Fitting a Minibinder to a GntR Family Transcriptional Regulator

A protein surface that mixes charged, polar and nonpolar groups sets a binder competing demands: it must cover the nonpolar patches while compensating polar groups for the water they lose. One such site, on a GntR family transcriptional regulator, presented basic side chains, hydroxyl groups, exposed loop backbone and an adjacent valine and leucine to a 65-residue helical minibinder.

Target sequence: MDFEPDRPRWRQVADVLRRRIADGTYTPGSRVPSVLALSAEFGIATSTSQKVHRSLRAEGLTHTQPGAGTFVSQRPPEDLTPTPADA

Starting binder sequence: GEPDEDREFDRALAEALEEARRRGSAGPREWFAEFVAERFPDMDSDSFEDAYEAVSEFLEMERAR

Predicted structure:
């Protein structure tokens, strides 16, 4: 993957993973690559891979089960999520 | 660059993988928790789990060889 130099690499990798989730490459309930696996695939530091994971978790696209790993959350429904803003 | 926490995570994982190679052990969570408590006590729980997942995957790959 060629990185654009004017944007953080972690954001660009996060966009790739969002697309993989959206197009079904990573199905709901499946495992997301670890920080080590992401670093190997994209040639980025493990801390950069961690920022990717943190971003996806913050958006609710993935979740971590302690001791088991990080997984794609259930489908992100546009119409099935009735209340996006509770804060 | 990045803040001190970025360098600390990279260093922690690199040291954990090096230690995992030396131990080659089943049940890495016990020694990993001890390693973190001794060497990287400020690691938050998200970082702990991210690093542990990577260590576990590394050890699985070592055994599959």
């Amino acid at each position: 993957m060629d990185f654009e130099p004017d944007r953080p690499r972690w954001r660009q990798v996060a966009d790739v993973l969002r697309r993989r989730i959206a197009d079904g490459t990573y199905t709901p309930g499946s495992r997301v690559p670890s920080v080590l696996a992401l670093s190997a695939e994209f040639g980025i530091a493990t801390s950069t891979s961690q920022k990717v994971h943190r971003s996806l978790r913050a958006e609710g696209l993935t979740h971590t089960q302690p001791g088991a790993g990080t997984f794609v959350s259930q489908r992100p429904p546009e119409d099935l999520t009735p209340t996006p803003a509770d804060a | 660059g990045e803040p001190d926490e970025d360098r600390e995570f990279d260093r922690a994982l690199a040291e954990a993988l090096e230690e995992a190679r030396r131990r080659g052990s089943a049940g890495p969570r016990e020694w990993f928790a001890e390693f973190v408590a001794e060497r990287f006590p400020d690691m938050d729980s998200d970082s702990f789990e991210d690093a542990y997942e990577a260590v576990s995957e590394f050890l699985e790959m070592e055994r599959a060889r």

All structures and binding effects described here were computed, and only experiment could confirm them. Each design was made from the best one so far, called the parent.

For the variant with Glu2→Ile, Asp6→Leu, Ala54→Glu and Glu57→Leu, binding was predicted to be far worse than for the starting binder. Asp6 had formed a salt bridge with target Lys51, Glu57 had hydrogen-bonded to target Ser34, and Ala54 had grazed target Val35 and Leu36, while Glu2 had no steady partner. The variant could not be placed reliably on the target. Lost polar contacts or a new charge beside nonpolar residues may have contributed.

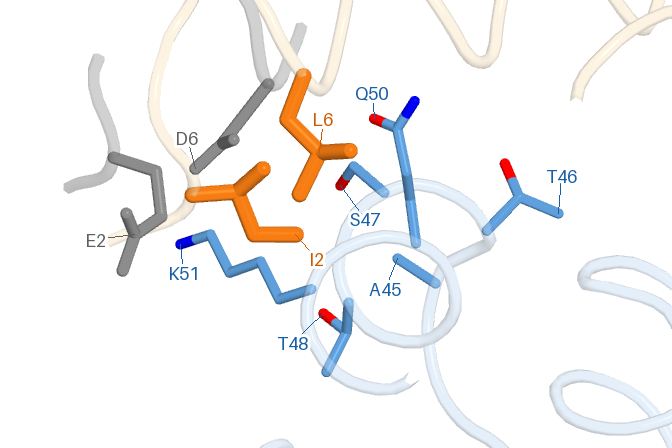
Asp6→Leu and Glu2→Ile overlaid on the parent's pose with target Ser47 and Lys51, showing old side chains in gray, new ones in orange and target residues in blue. Only one of the repeated predictions is pictured each time, with dashes for its possible hydrogen bonds; the text goes by what most predictions agree on, which may be fewer bonds.

The Glu53→Asp variant, built from the same parent, was predicted to be the stronger binder. The shorter side chain kept the salt bridge to target Arg31 and the packing against Gly69, but gave up packing against Ser34 and hydrogen bonding to Thr70. These contacts did not explain the gain. This design became the parent.

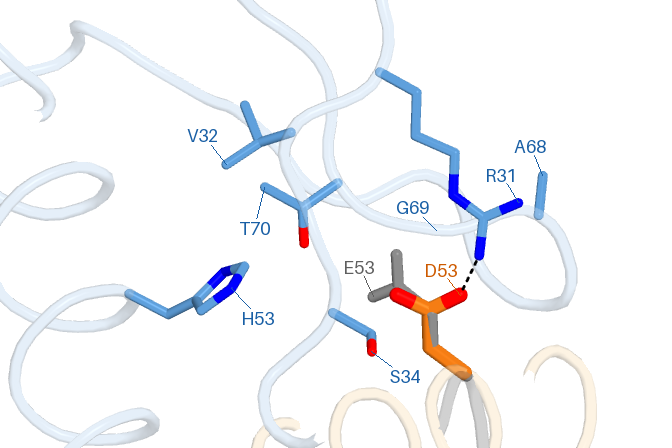
Glu53→Asp with target Arg31, Ser34, Gly69 and Thr70.

The computed consequence of Phe9→His was greatly weakened binding. In the binder's first helix, phenylalanine had rested against target Val35, Thr46, Ser47 and Gln50, whereas histidine gave no dependable model of the complex. Its smaller, more polar ring probably covered this patch poorly and cost more to remove from water.

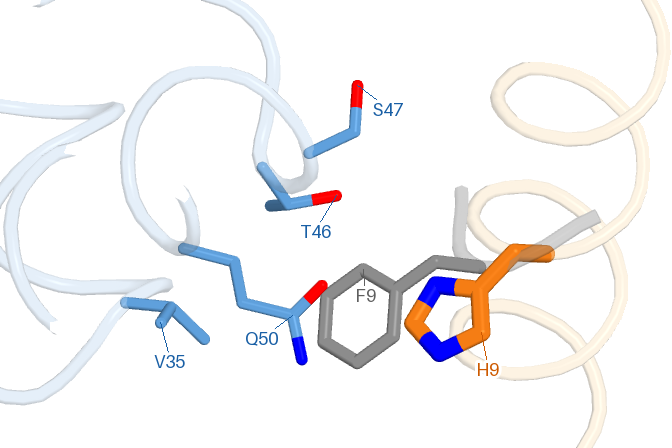
Phe9→His overlaid on the parent's pose with target Val35, Thr46, Ser47 and Gln50.

The complex bearing Asp46→Asn was predicted to be looser than the parent's. Aspartate had lightly touched target Gln50 and Arg57, and asparagine only brushed Gln50. Binder Asp44 also lost its salt bridge to target Arg54, and binder Ser47 its hydrogen bond to the same arginine, so the cost may have been indirect.

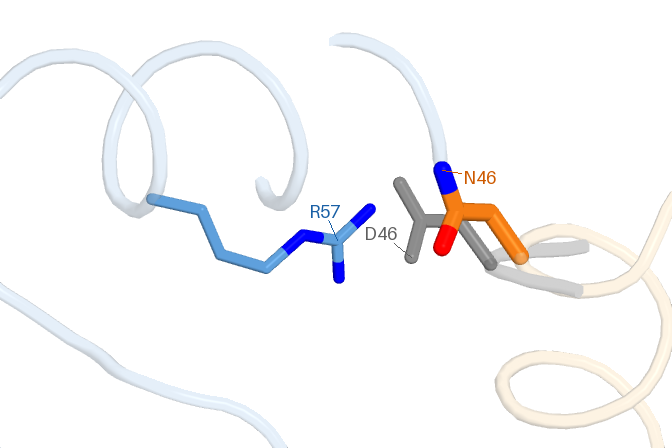
Asp46→Asn with target Arg57.

Under Glu5→Asp, Asp44→Ser, Glu49→Asp and Asp50→Leu, predicted affinity went down. Position 5 had no steady contact either way. Ser44 lost the salt bridge to target Arg54, and Asp49 kept its contact with target Pro66 but not those with Thr64 and the Gly67 backbone. Leu50 packed against target Val35, Gln50 and His53, giving up polar bonds to Gln50 and Arg57. Binder Asp46 gained bridges to target Arg54 and Arg57, and binder Phe58 met target Leu36, but these gains apparently fell short of the losses.

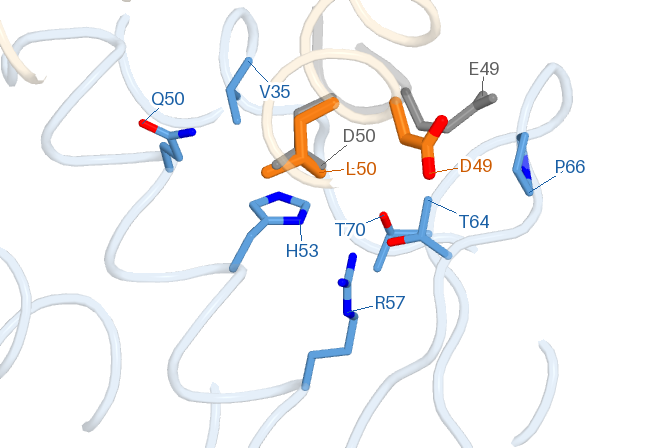
Asp50→Leu and Glu49→Asp with target Val35, Gln50, His53, Arg57, Thr64 and Pro66.

With Asp6→Trp, Phe9→Ser, Glu49→Trp and Ala54→Tyr, modelled binding came out far weaker than the parent's. No trustworthy bound arrangement emerged. Removing the Phe9 ring was a plausible cause, given the histidine result, although the bulky newcomers could also have crowded the interface or cost the polar bonds to target Lys51 and Gly67.

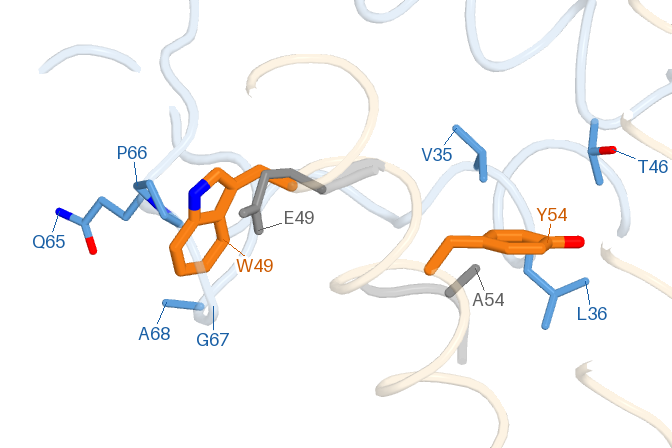
Ala54→Tyr and Glu49→Trp overlaid on the parent's pose with target Val35, Leu36, Pro66 and Gly67.

The Asp6→Thr variant was predicted to bind about as well as the parent. Threonine still lay against target Ser47 but could not form the salt bridge to Lys51. That bridge therefore seemed to contribute little, as is common for ion pairs exposed to water. The parent kept Asp6.

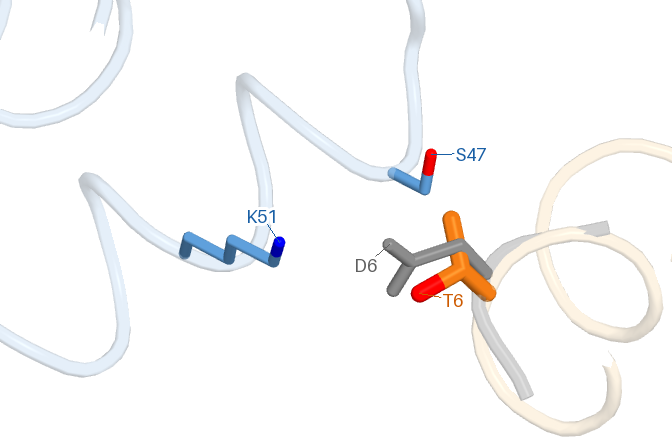
Asp6→Thr with target Ser47 and Lys51.

The variant with Asp44→Trp and Glu57→Leu was computed to be by far the weaker binder. It had no well-defined position on the target, and it lacked the carboxylates that had engaged target Arg54 and Ser34. Leu57 had now appeared in two large predicted losses, but never alone, so its share remained uncertain.

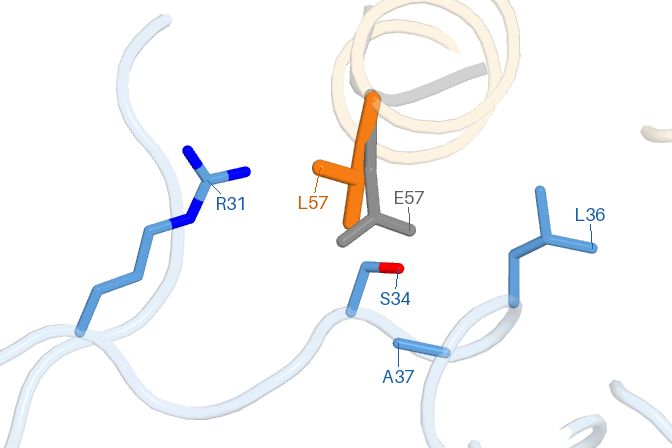
Glu57→Leu overlaid on the parent's pose with target Arg31, Ser34, Leu36 and Ala37.

The predicted consequence of Ser47→Ala and Asp50→Tyr in the binder was strengthened binding. Ala47 lost the hydrogen bonds to target Gln50 and Arg54. Tyr50 gave up aspartate's polar bonds but spread across target Val35, Gln50, His53 and Arg54, while binder Asp46 gained salt bridges to target Arg54 and Arg57. Those bridges had also appeared in the Leu50 design, which suggested a benefit from the broad aromatic ring, although neither design isolated position 50. Both replacements were carried forward.

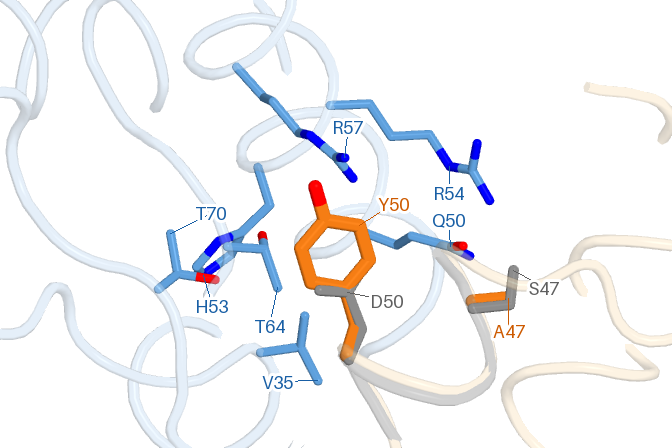
Binder Asp50→Tyr and Ser47→Ala with target Val35, Gln50, His53, Arg54 and Arg57.

The complex bearing Phe9→Ile, Asp10→Leu, Asp46→Glu and Phe58→Gln was predicted to be much looser than the new parent's. Its geometry could not be established. Asp10 had hydrogen-bonded to the side chains and backbone of target Thr46 and Ser47, which a leucine side chain cannot do. The design also removed the Phe9 ring, lengthened the acid paired with target Arg54 and Arg57, and put a polar group where Phe58 had met target Leu36. Any of these could have mattered.

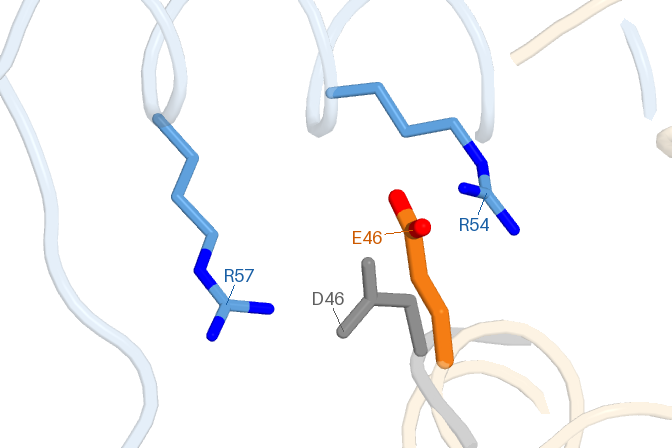
Asp46→Glu overlaid on the parent's pose with target Arg54 and Arg57.

Under Asp6→Arg, Leu13→Ile, Leu17→Glu and Glu57→Asp, computed affinity fell sharply. The original residues had engaged target Lys51, Thr46, Leu36 and Ser34, respectively, and the variant yielded no credible complex. Repulsion between binder Arg6 and target Lys51, or a carboxylate facing target Leu36, were possible causes.

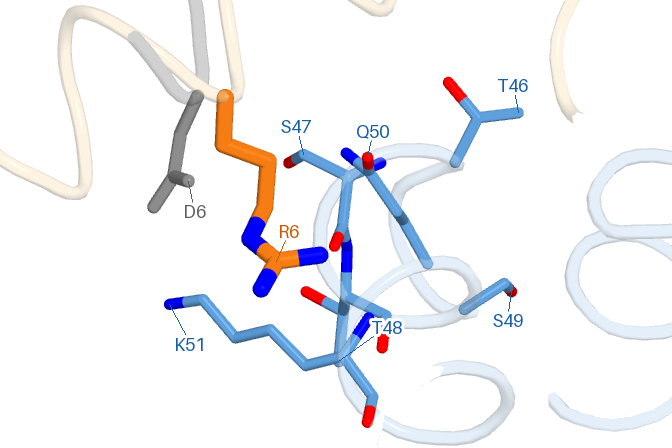
Asp6→Arg overlaid on the parent's pose with target Ser47 and Lys51.

With Leu17→Met, predicted binding came out weaker than the parent's. Methionine still touched target Leu36, but binder Tyr50 lost its packing against target Arg54, and binder Asp53 its packing against target Gly69. The longer, more flexible chain may have shifted how the binder sat.

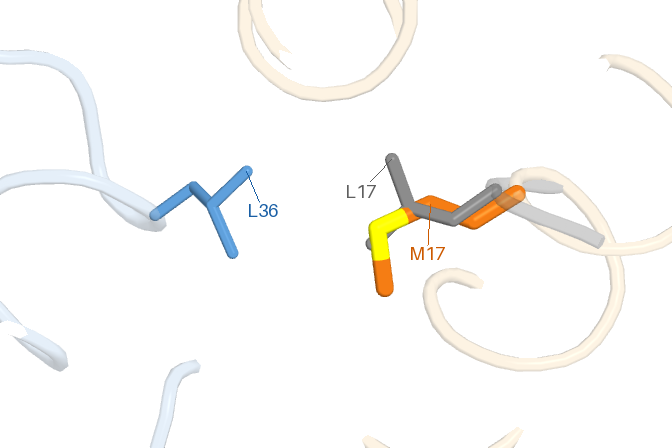
Leu17→Met with target Leu36.

For the variant with Leu17→Glu and Asp53→Gly, binding was modelled as far worse. No reliable placement was found. Glutamate put a charge where leucine had met target Leu36, and glycine removed the side chain that had engaged target Arg31 and Gly69. Glycine also tends to destabilize helices, but these effects could not be separated.

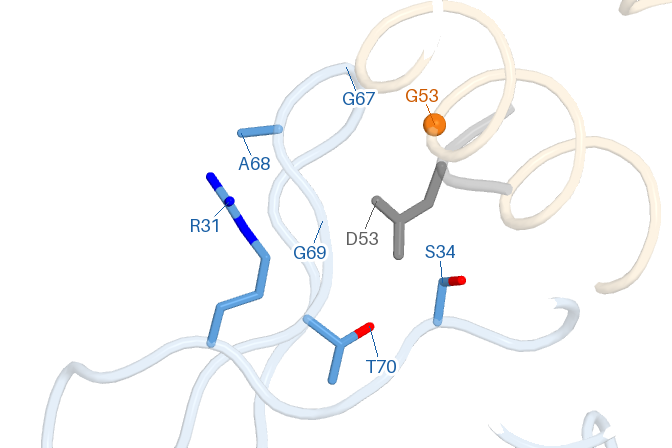
Asp53→Gly with target Arg31, Ser34 and Gly69.

The variant with Asp46→Ile, Ala47→Ser, Ser56→Arg and Glu57→Asn was predicted to be the stronger binder. Ile46 packed against target Arg54 and Arg57 in place of the salt bridges, and the restored binder Ser47 hydrogen-bonded to target Gln50 and Arg54. Where Ser56 had made no steady contact, Arg56 bonded to the backbone of target Gly67 and Ala68, despite the nearby positive charge of target Arg31. Asn57 kept the hydrogen bond to target Ser34, and both it and binder Asp53 now packed against that serine. No single replacement could be credited, and all four passed into the parent.

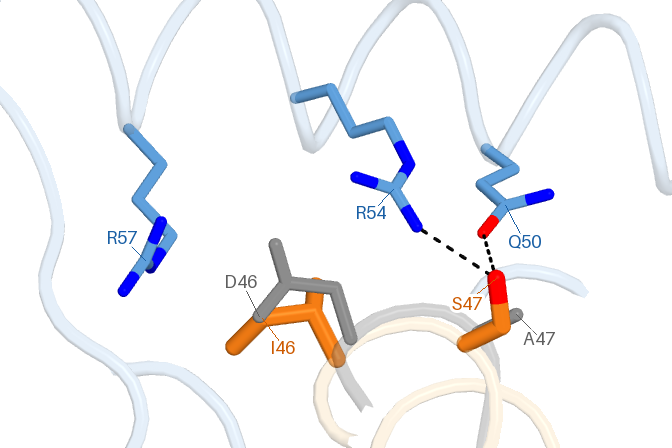
Asp46→Ile and Ala47→Ser with target Gln50, Arg54 and Arg57.

The computed consequence of Ile46→Glu was severely weakened binding. Isoleucine had lain against target Arg54 and Arg57, and although glutamate offered the complementary charge, it produced no convincing complex. Since aspartate had paired with those arginines in an earlier parent, side-chain length and shape probably mattered here as well as charge.

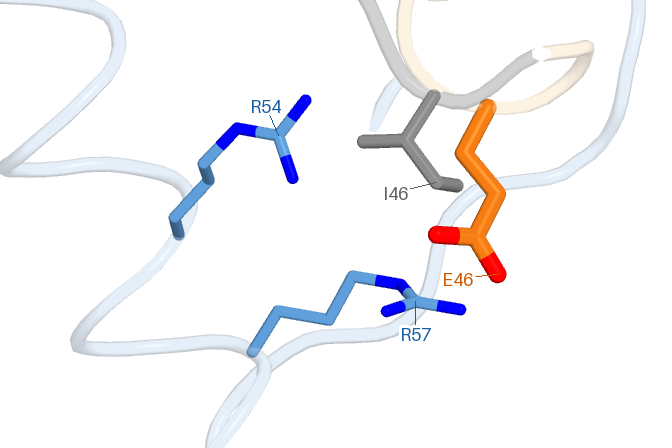
Ile46→Glu overlaid on the parent's pose with target Arg54 and Arg57.

The complex bearing Asn57→Glu and Leu59→Ala was expected to be looser than the parent's. Glu57 still hydrogen-bonded to target Ser34, but neither it nor binder Asp53 packed there. Binder Tyr50 also lost its packing against target Arg54, and binder Arg56 its bond to target Ala68. The compact amide may have allowed a closer fit, although position 59, without a steady target contact, could have acted through the binder's fold.

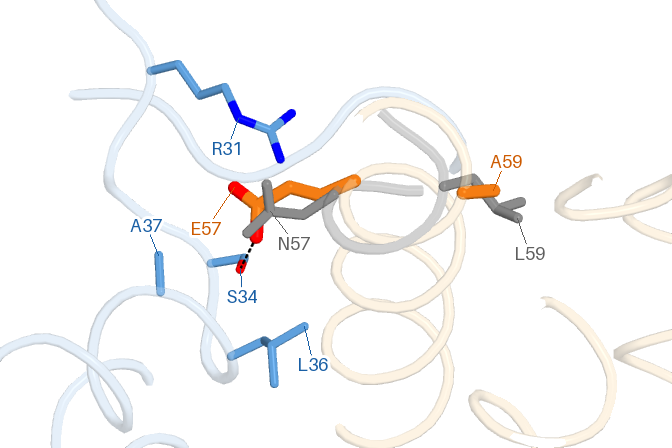
Asn57→Glu and Leu59→Ala with target Arg31, Ser34, Leu36 and Ala37.

Under Asp4→Glu, predicted affinity held about steady. Neither residue made a lasting contact with the target, and the charge was conserved, which probably left the interface undisturbed. The parent was retained.

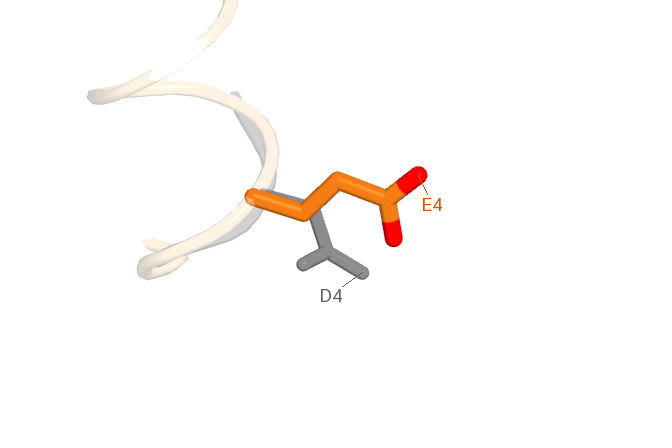
Asp4→Glu, with no target residue close enough to be drawn.

The best design overall thus differed from the start by Asp46→Ile, Asp50→Tyr, Glu53→Asp, Ser56→Arg and Glu57→Asn. Its interface was modelled with confidence, and it was predicted to bind far better than the starting binder.

Final binder sequence: GEPDEDREFDRALAEALEEARRRGSAGPREWFAEFVAERFPDMDSISFEYAYDAVRNFLEMERAR

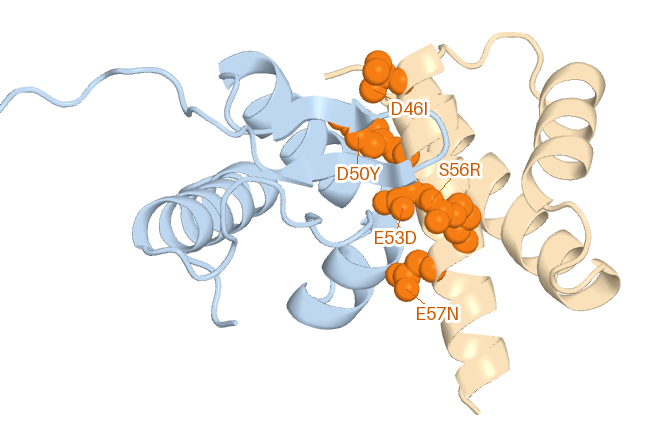
The whole final complex, with the target in pale blue, the binder in pale orange and side chains that differ from the start as orange spheres.

In the binder's first helix, the predictions favored phenylalanine at 9 against target Val35 and its polar neighbors, and leucine at 17 against target Leu36. The best design also kept Asp10 bonded to target Thr46 and Ser47, and Leu13 against target Thr46, though neither was tested alone. In the third helix, the predictions favored the shorter acid at 53. With support mainly from combined replacements, they also favored a branched nonpolar residue at 46 and an aromatic ring at 50 beside target Arg54, a long hydrogen-bond donor at 56 reaching the target's loop backbone, and a compact amide at 57 against target Ser34.

Positions 4 and 6 each tolerated a modest replacement. The predictions argued directly against histidine at 9, methionine at 17, and asparagine or glutamate at 46, and less directly against leucine at 57 or an added charge beside target Leu36. Despite the site's positive charge, they favored close packing and well-placed hydrogen bonds over giving every basic residue an acidic partner.